# Side-chain swaps in a minibinder against a DUF7674 domain-containing protein

The starting design is a 69-residue, three-helix minibinder that lays its second helix across a largely helical site on the target, a DUF7674 domain-containing protein from Dyadobacter. The complexes are computer models, so every binding outcome is a prediction rather than a measurement.

Target sequence: MITQFQIIGLLKHELPKMNGKAYFSEIPRAFSSIHASIYCLSDFTRKNLESKHFKTARKCFALAEKIYLDGDIMVQLLIERVFIDSLILEKTIKGKNHLETLIPPVLQKIYLTHQEQISPSHT

Starting design: SREEVEAIKEEMIRLVDELLEEADDPMDKHVLELFKAAFRRVEDPEELRELVEDYRDFRDFVREKMRRQ

Predicted structure:
């Protein structure tokens, strides 16, 4: 099981180029730092999609899925409401079609549900 | 018991709402909203106990920040 205290270390190890020094606090009670690190992961994923660095973006999605599947309730909510929701809210013109293709199946249900709630316009 | 868990969840949500009224930092408010969602979702008494402990640690962090402002 991935605890909330292991998230920052995991991200630091797997994504060293994700430069979020303010987000990588080692203080156990710094839940705001854990929250910020998940936001940083979402931002890094989006920027790699926009830059067409799809291998890196795919790795980011795989990490988000692993964190979600192995996480406790708070960690799962961080993926649902920080990682996923910031991807929906901060979407750009570029990379939108790739976003929907690259989201892992476990997270895709969350994405579609939240997209409907946040951006209810339909064709 | 299930009734005791639900009563604790309702009390914790009320306490989170009280701290939301006090907090100024938008990021802290977002984390508090996550705690509310977690309290609504939790069913297991041991997970609830752990969640309460995590909340108390975060509450103390928020209040210490506000004391220094």
């Amino acid at each position: 099981m991935i605890t909330q205290f292991q998230i920052i270390g995991l991200l630091k190890h797997e994504l060293p180029k994700m430069n979020g020094k303010a987000y990588f606090s080692e203080i156990p009670r710094a839940f705001s730092s854990i929250h910020a690190s998940i936001y940083c992961l979402s931002d890094f994923t989006r920027k790699n999609l926009e830059s067409k660095h799809f291998k890196t973006a795919r790795k980011c999605f795989a990490l988000a899925e692993k964190i979600y599947l192995d996480g406790d309730i708070m960690v799962q909510l961080l993926i649902e409401r920080v990682f996923i929701d910031s991807l929906i809210l901060e979407k750009t013109i570029k990379g939108k079609n790739h976003l929907e293709t690259l989201i892992p199946p476990v997270l895709q249900k969350i994405y579609l549900t939240h997209q409907e709630q946040i951006s209810p316009s339909h064709t | 018991s299930r009734e005791e868990v639900e009563a604790i969840k309702e009390e914790m949500i009320r306490l989170v709402d009280e701290l939301l009224e006090e907090a100024d930092d938008p990021m802290d408010k977002h984390v508090l909203e996550l705690f509310k969602a977690a309290f609504r979702r939790v069913e297991d008494p041991e997970e609830l106990r752990e969640l309460v402990e995590d909340y108390r640690d975060f509450r103390d962090f928020v209040r210490e920040k506000m004391r220094r402002q």

Early in helix 2, binder Met27, Asp28, His30 and Val31 meet target Phe31, Ser32 and His35. Further along, binder Leu34, Phe35, Ala37 and Ala38 cover a hydrophobic patch around target Met74, Leu77 and Leu78, and binder Arg41 forms a salt bridge with target Glu80. From helix 3, binder Leu51 rests on target Met74 and binder Asp54 hydrogen-bonds to target Gln4. Each round is compared with the template, the best design so far.

## Round 1: F58L

F58L underperforms the template in silico. In helix 3, leucine only grazes target Phe31 and Ser32, as phenylalanine does. Binder Ala38 loses its contact with target Met74, hinting at an indirect effect.

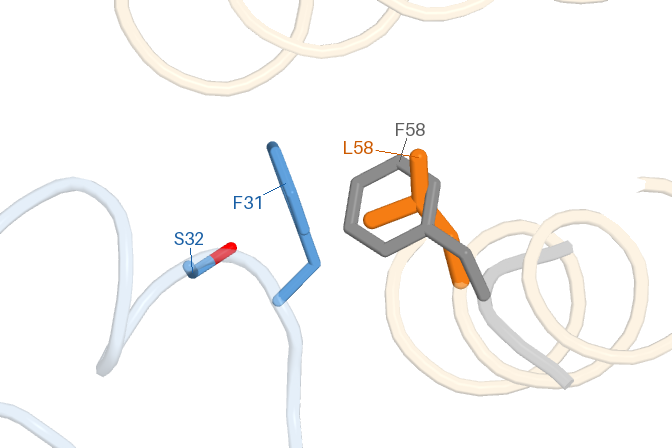
F58L beside target Phe31 and Ser32, with the old side chain gray, the new one orange and target residues blue. These views use one predicted model apiece and draw its polar contacts as dashes; the description keeps to bonds found in a majority of the models.

## Round 2: F35V

F35V is computed to be unfavorable. Binder Phe35 lies against target Met74, whereas the valine variant has no reliable placement. A smaller side chain probably underfills this hydrophobic spot.

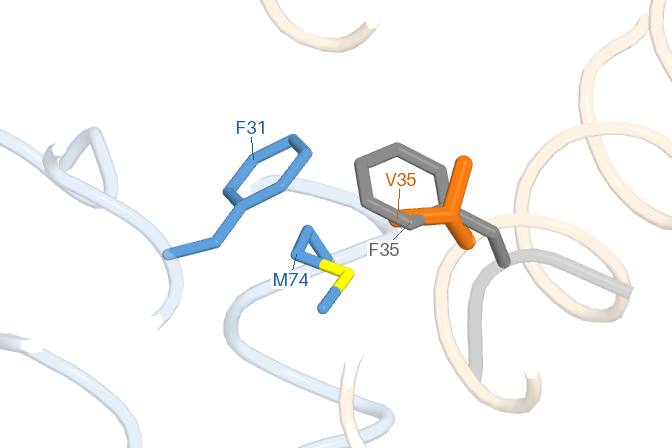
F35V with target Phe31 and Met74.

## Round 3: A38N

A38N is predicted to be harmful. Asparagine keeps the alanine's contact with target Met74 and adds a hydrogen bond to target His35, but the binder sits differently. The new bond may not repay that rearrangement.

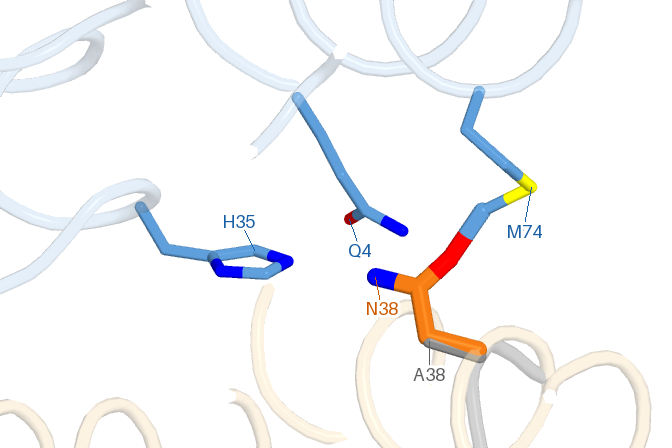
A38N with target Gln4, His35 and Met74, the old binder overlaid on the new pose.

## Round 4: F35L

F35L underperforms by a wide margin in silico. Phenylalanine's packing on target Met74 gives way to an uncertain pose. With the valine result, this suggests that the position needs the broad aromatic ring as well as hydrophobicity.

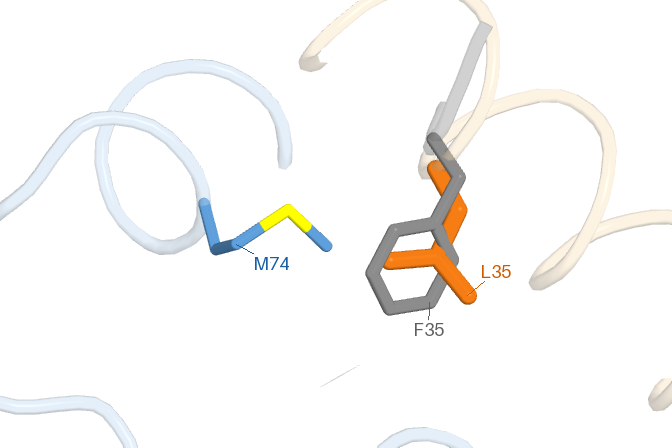
F35L with target Met74.

## Round 5: R2E, I8T, D17N and L34V

Together, R2E, I8T, D17N and L34V are computed to be strongly unfavorable, and the binder cannot be placed reliably. Only binder Leu34 has steady target contacts in the template, with Leu78 and Arg81. Valine may be too short there, but the helix 1 swaps could also disturb the fold.

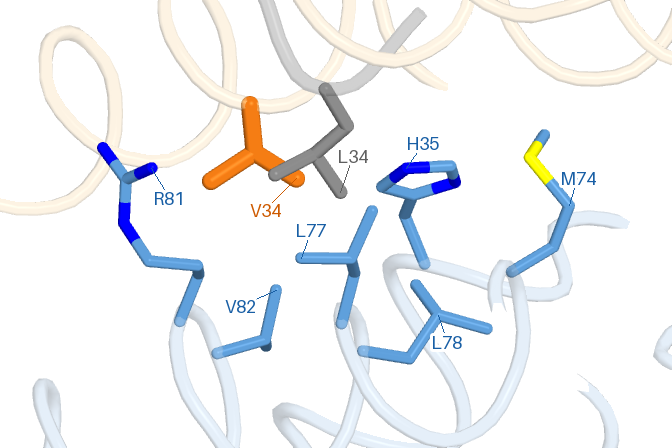
L34V with target Leu77, Leu78 and Arg81.

## Round 6: D54E

D54E is predicted to be harmful. The aspartate hydrogen-bonds to target Gln4, while the glutamate variant has no dependable pose. Since the charge is unchanged, the extra length is the likely problem.

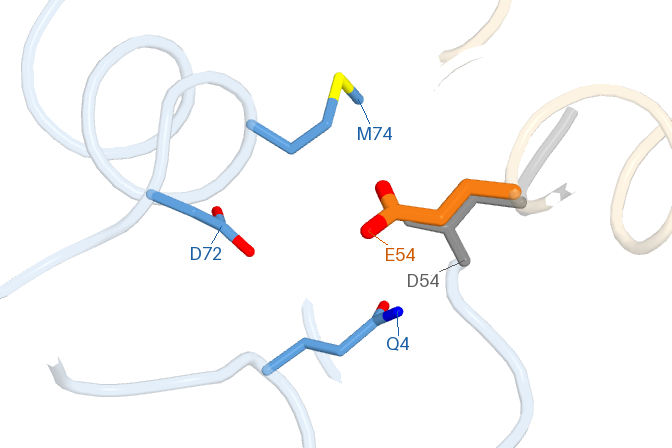
D54E with target Gln4, Asp72 and Met74.

## Round 7: F61Y

F61Y is predicted to be harmless but brings no clear gain, so it is not kept. Either ring in helix 3 just brushes target Ser32, and the added hydroxyl makes no new contact.

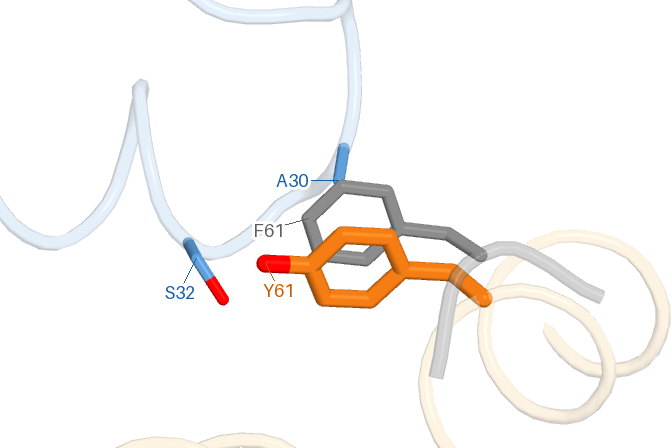
F61Y with target Ala30 and Ser32.

## Round 8: E21K, L34I, F58H and F61Y

The combination of E21K, L34I, F58H and F61Y far outperforms the template in silico and replaces it. Binder Leu34 packs on target Leu78 and Arg81; isoleucine keeps Arg81 but trades Leu78 for Met74 and Leu77, perhaps fitting the patch better. Binder Met27 gains target Ser32, while binder Ala38 leaves target Met74 and binder Arg41 moves away from the like-charged target Arg81.

Binder Lys21 has no steady target contact, and binder His58 and Tyr61 remain marginal. No single swap can be credited, though F61Y alone was neutral.

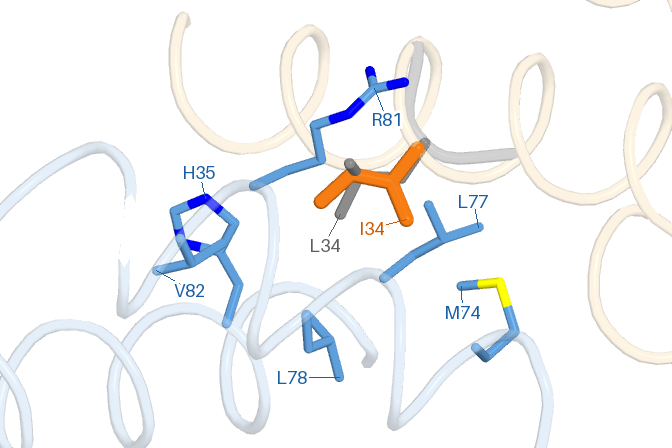
L34I with target Met74, Leu77, Leu78 and Arg81.

## Round 9: M27N, H30W, A38L and R41A

M27N, H30W, A38L and R41A are jointly predicted to be very harmful, leaving the pose unresolved. They remove the methionine lying on target Ser32, His35 and Ala36, the histidine bonded to target His35 and the arginine paired with target Glu80, while adding bulk near target Met74. Any of these could contribute.

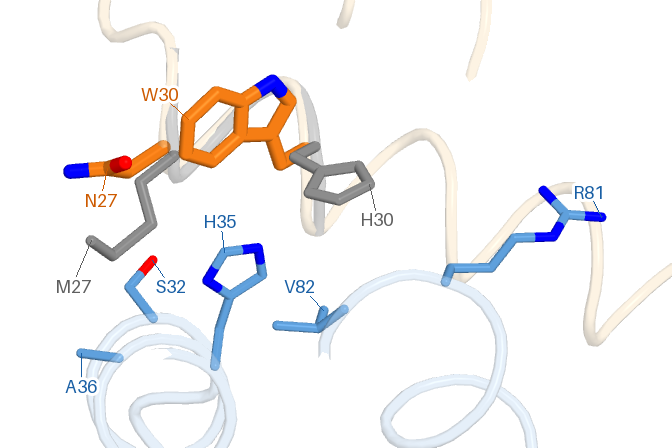
H30W and M27N overlaid on the earlier pose, with target Ser32, His35 and Ala36.

## Round 10: V31H, I34V, E53W and D54I

V31H, I34V, E53W and D54I are computed to be highly unfavorable as a set, with no trustworthy pose. A polar ring replaces the valine against target Phe31 and His35, binder Ile34 is shortened, and the side chain bonded to target Gln4 is gone. Binder Glu53 has no steady contact to lose.

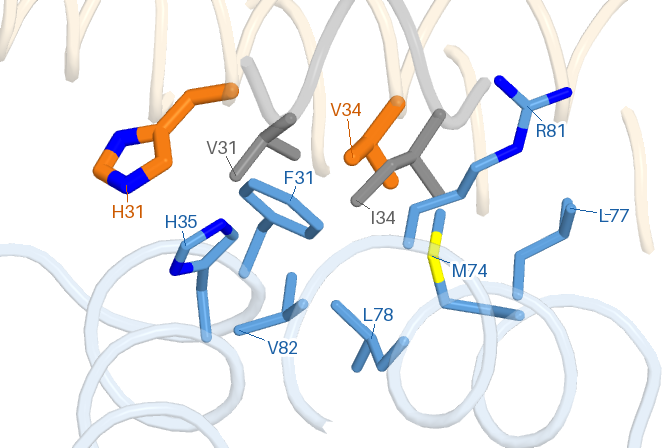
I34V and V31H with target Phe31, His35, Met74 and Leu77.

## Round 11: A37V, R41Y, E47L and E53R

The variant with A37V, R41Y, E47L and E53R greatly underperforms in silico and has no reliable placement. Tyrosine cannot reproduce the salt bridge from binder Arg41 to target Glu80, a plausible cause. The valine replacing alanine at target Leu77 and the peripheral helix 3 swaps cannot be judged separately.

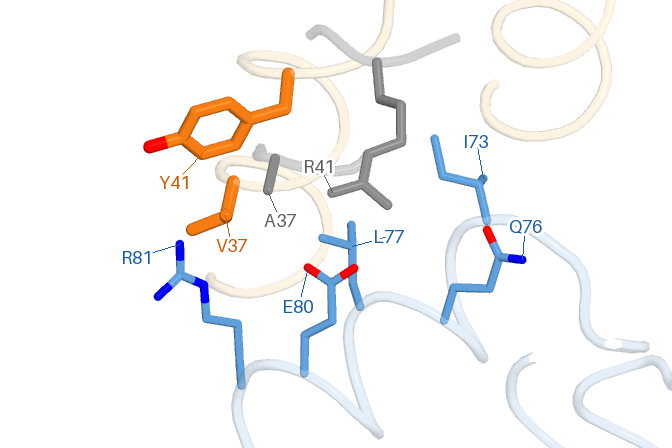
R41Y and A37V with target Leu77, Glu80 and Arg81.

## Round 12: R68Q

R68Q is computed to be neutral and is not carried forward. Neither side chain, at the end of helix 3, steadily touches the target.

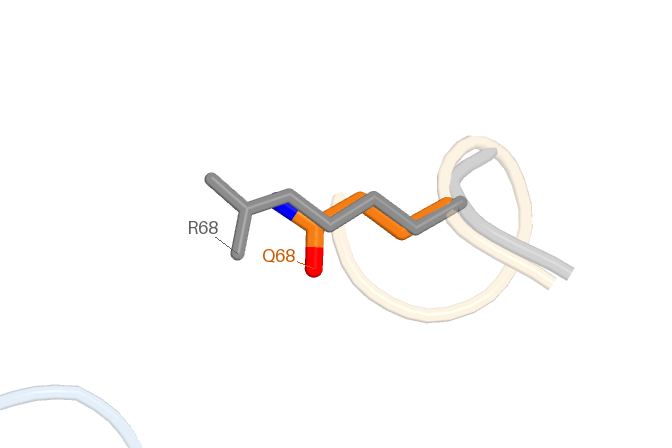
R68Q, with no target residue near enough to draw.

## Round 13: A37L

A37L is predicted to be helpful and joins the template. Alanine reaches only target Leu77, whereas leucine also packs on target Arg81, probably burying more nonpolar surface along its long side chain. Binder Ala38 takes over from binder Val42 against target Ile73. The gain comes even though binder Asp54 now lies near the like-charged target Asp72.

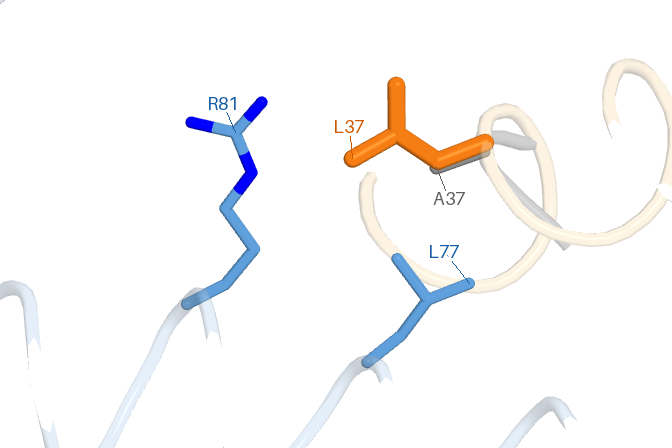
A37L with target Leu77 and Arg81.

## Round 14: M27F, I34Q, A38R and Y61F

Combined, M27F, I34Q, A38R and Y61F are computed to be strongly unfavorable, and the pose becomes uncertain. Glutamine and arginine bring polar groups to the patch of target Ile73, Met74 and Leu77, which may be costly. The flexible binder Met27 becomes a rigid ring, and binder Tyr61, by now resting on target Ile27, Ala30 and Ser32, loses its hydroxyl.

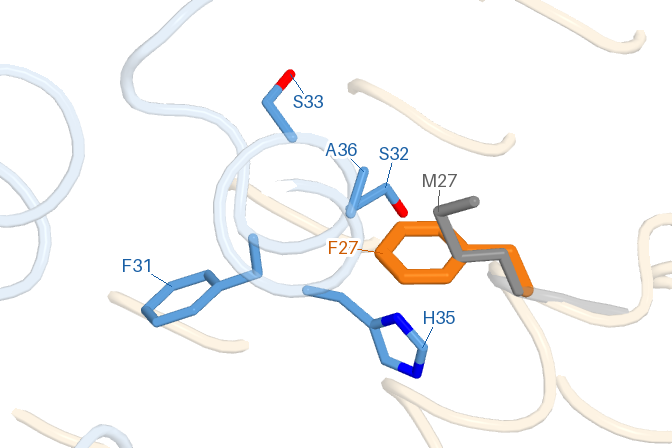
M27F overlaid on the earlier pose, with target Ser32, His35 and Ala36.

## Round 15: M27Q, H30Q, F35L and L37Q

M27Q, H30Q, F35L and L37Q together underperform badly in silico. Binder Gln27 only skims target His35, Gln30 keeps the hydrogen bond to it without the packing, and Leu35 holds target Met74 but loses target Phe31. Binder Gln37 stays on target Leu77 and hydrogen-bonds to target Arg81, while binder Asp28 loses its bond to target Ser32. Polar contacts seem a poor exchange for packing, though F35L was already damaging alone.

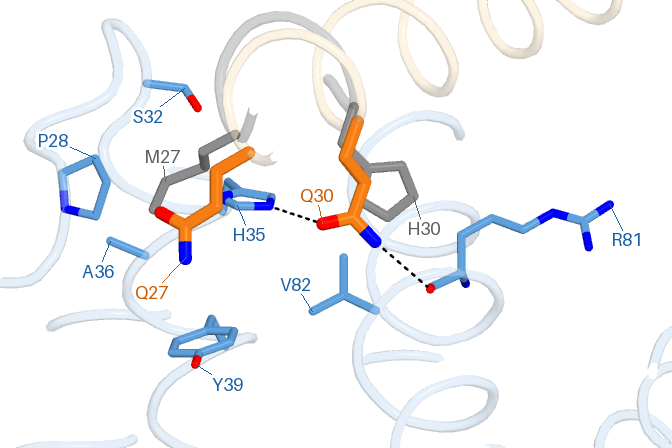
H30Q and M27Q with target Ser32, His35 and Ala36.

## Round 16: D28W

D28W is predicted to be very harmful. Aspartate hydrogen-bonds to target Ser32, but tryptophan finds no steady contact. Binder Met27 also stops packing on target His35 and Ala36, and binder His30 on target His35, suggesting that the small polar residue helps seat this end of helix 2.

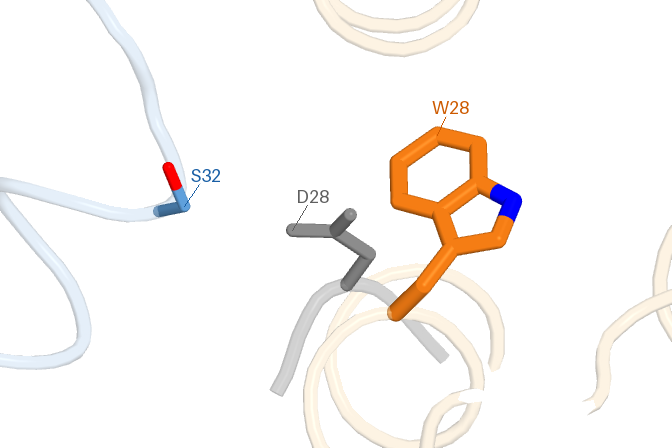
D28W with target Ser32.

## Round 17: V31I, F35L, R41H and D54L

The set V31I, F35L, R41H and D54L is computed to be highly unfavorable and yields no dependable pose. It changes three side chains that lie on target Phe31 and removes the arginine paired with target Glu80. F35L may account for much of this, leaving the other swaps unresolved.

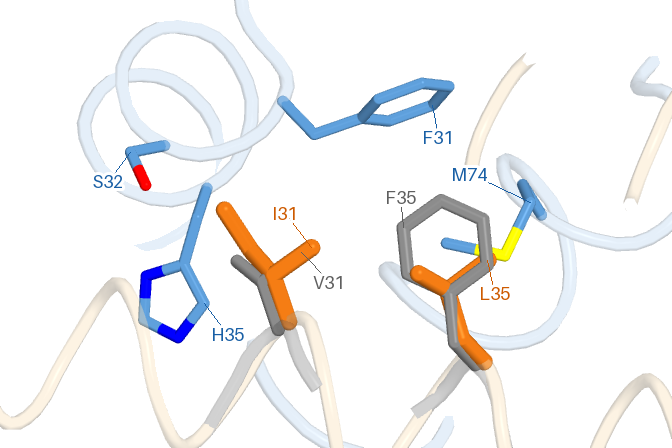
V31I and F35L overlaid on the earlier pose, with target Phe31, His35 and Met74.

## Round 18: E50K

E50K is predicted to be harmless, and the template stays unchanged. Glutamate in helix 3 has no steady contact, while lysine forms a salt bridge with target Asp72. Such a pair may be too exposed to water to add much.

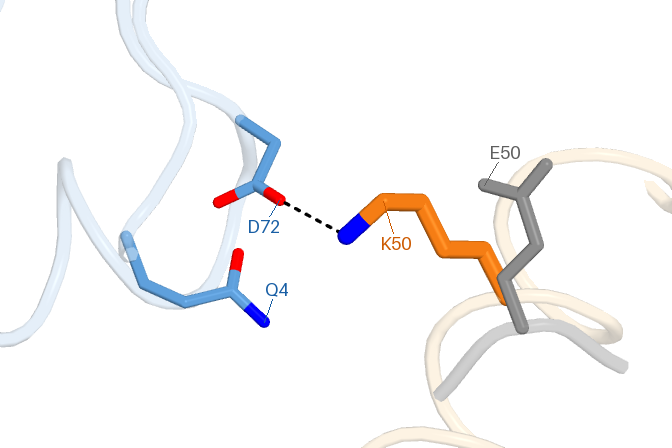
E50K with target Gln4 and Asp72.

## Round 19: D54I

D54I underperforms sharply in silico. Isoleucine removes the like-charge pairing with target Asp72, but gives up the packing on target Phe31 and only grazes target Gln4. Binder Met27, Ile34 and Ala38 lose target Ser32, Met74 and Ile73, respectively. Given the glutamate result, a side chain both short and polar seems to fit best.

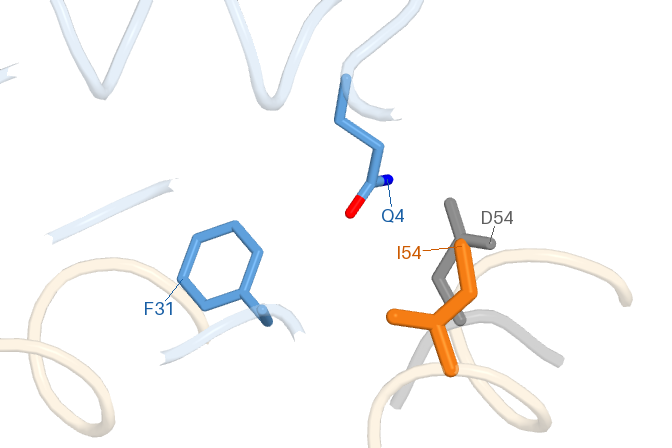
D54I with target Gln4 and Phe31.

## The best design and what the target favors

The best design, from round 13, carries E21K, L34I, A37L, F58H and F61Y. It far outperforms the start in silico, with a confidently modeled interface.

Final design: SREEVEAIKEEMIRLVDELLKEADDPMDKHVLEIFKLAFRRVEDPEELRELVEDYRDHRDYVREKMRRQ

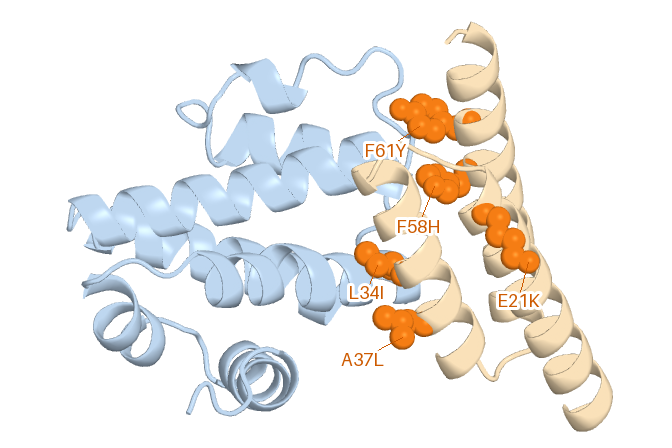
The final complex, with the target pale blue, the binder pale orange and side chains that differ from the start as orange spheres.

The predictions favor a hydrophobic face on helix 2. Binder Phe35 offers an aromatic ring to target Phe31 and Met74, and binder Leu37 spans target Leu77 and Arg81. Binder Ile34 lies on target Met74, Leu77 and Arg81, although its benefit is never isolated. Short acidic residues are favored at binder positions 28, bonded to target Ser32, and 54, against target Phe31.

Binder Met27, His30 and Val31 around target His35, and binder Arg41 at target Glu80, also carry the interface, but are swapped only in groups. Binder Leu51, on target Met74, is untested, and Tyr61 adds packing at the edge.

The models disfavor smaller aliphatic residues at binder position 35, asparagine in place of Ala38, tryptophan at 28, glutamate or isoleucine at 54 and leucine in place of the original Phe58. A new hydrogen bond or salt bridge does not by itself bring a predicted gain.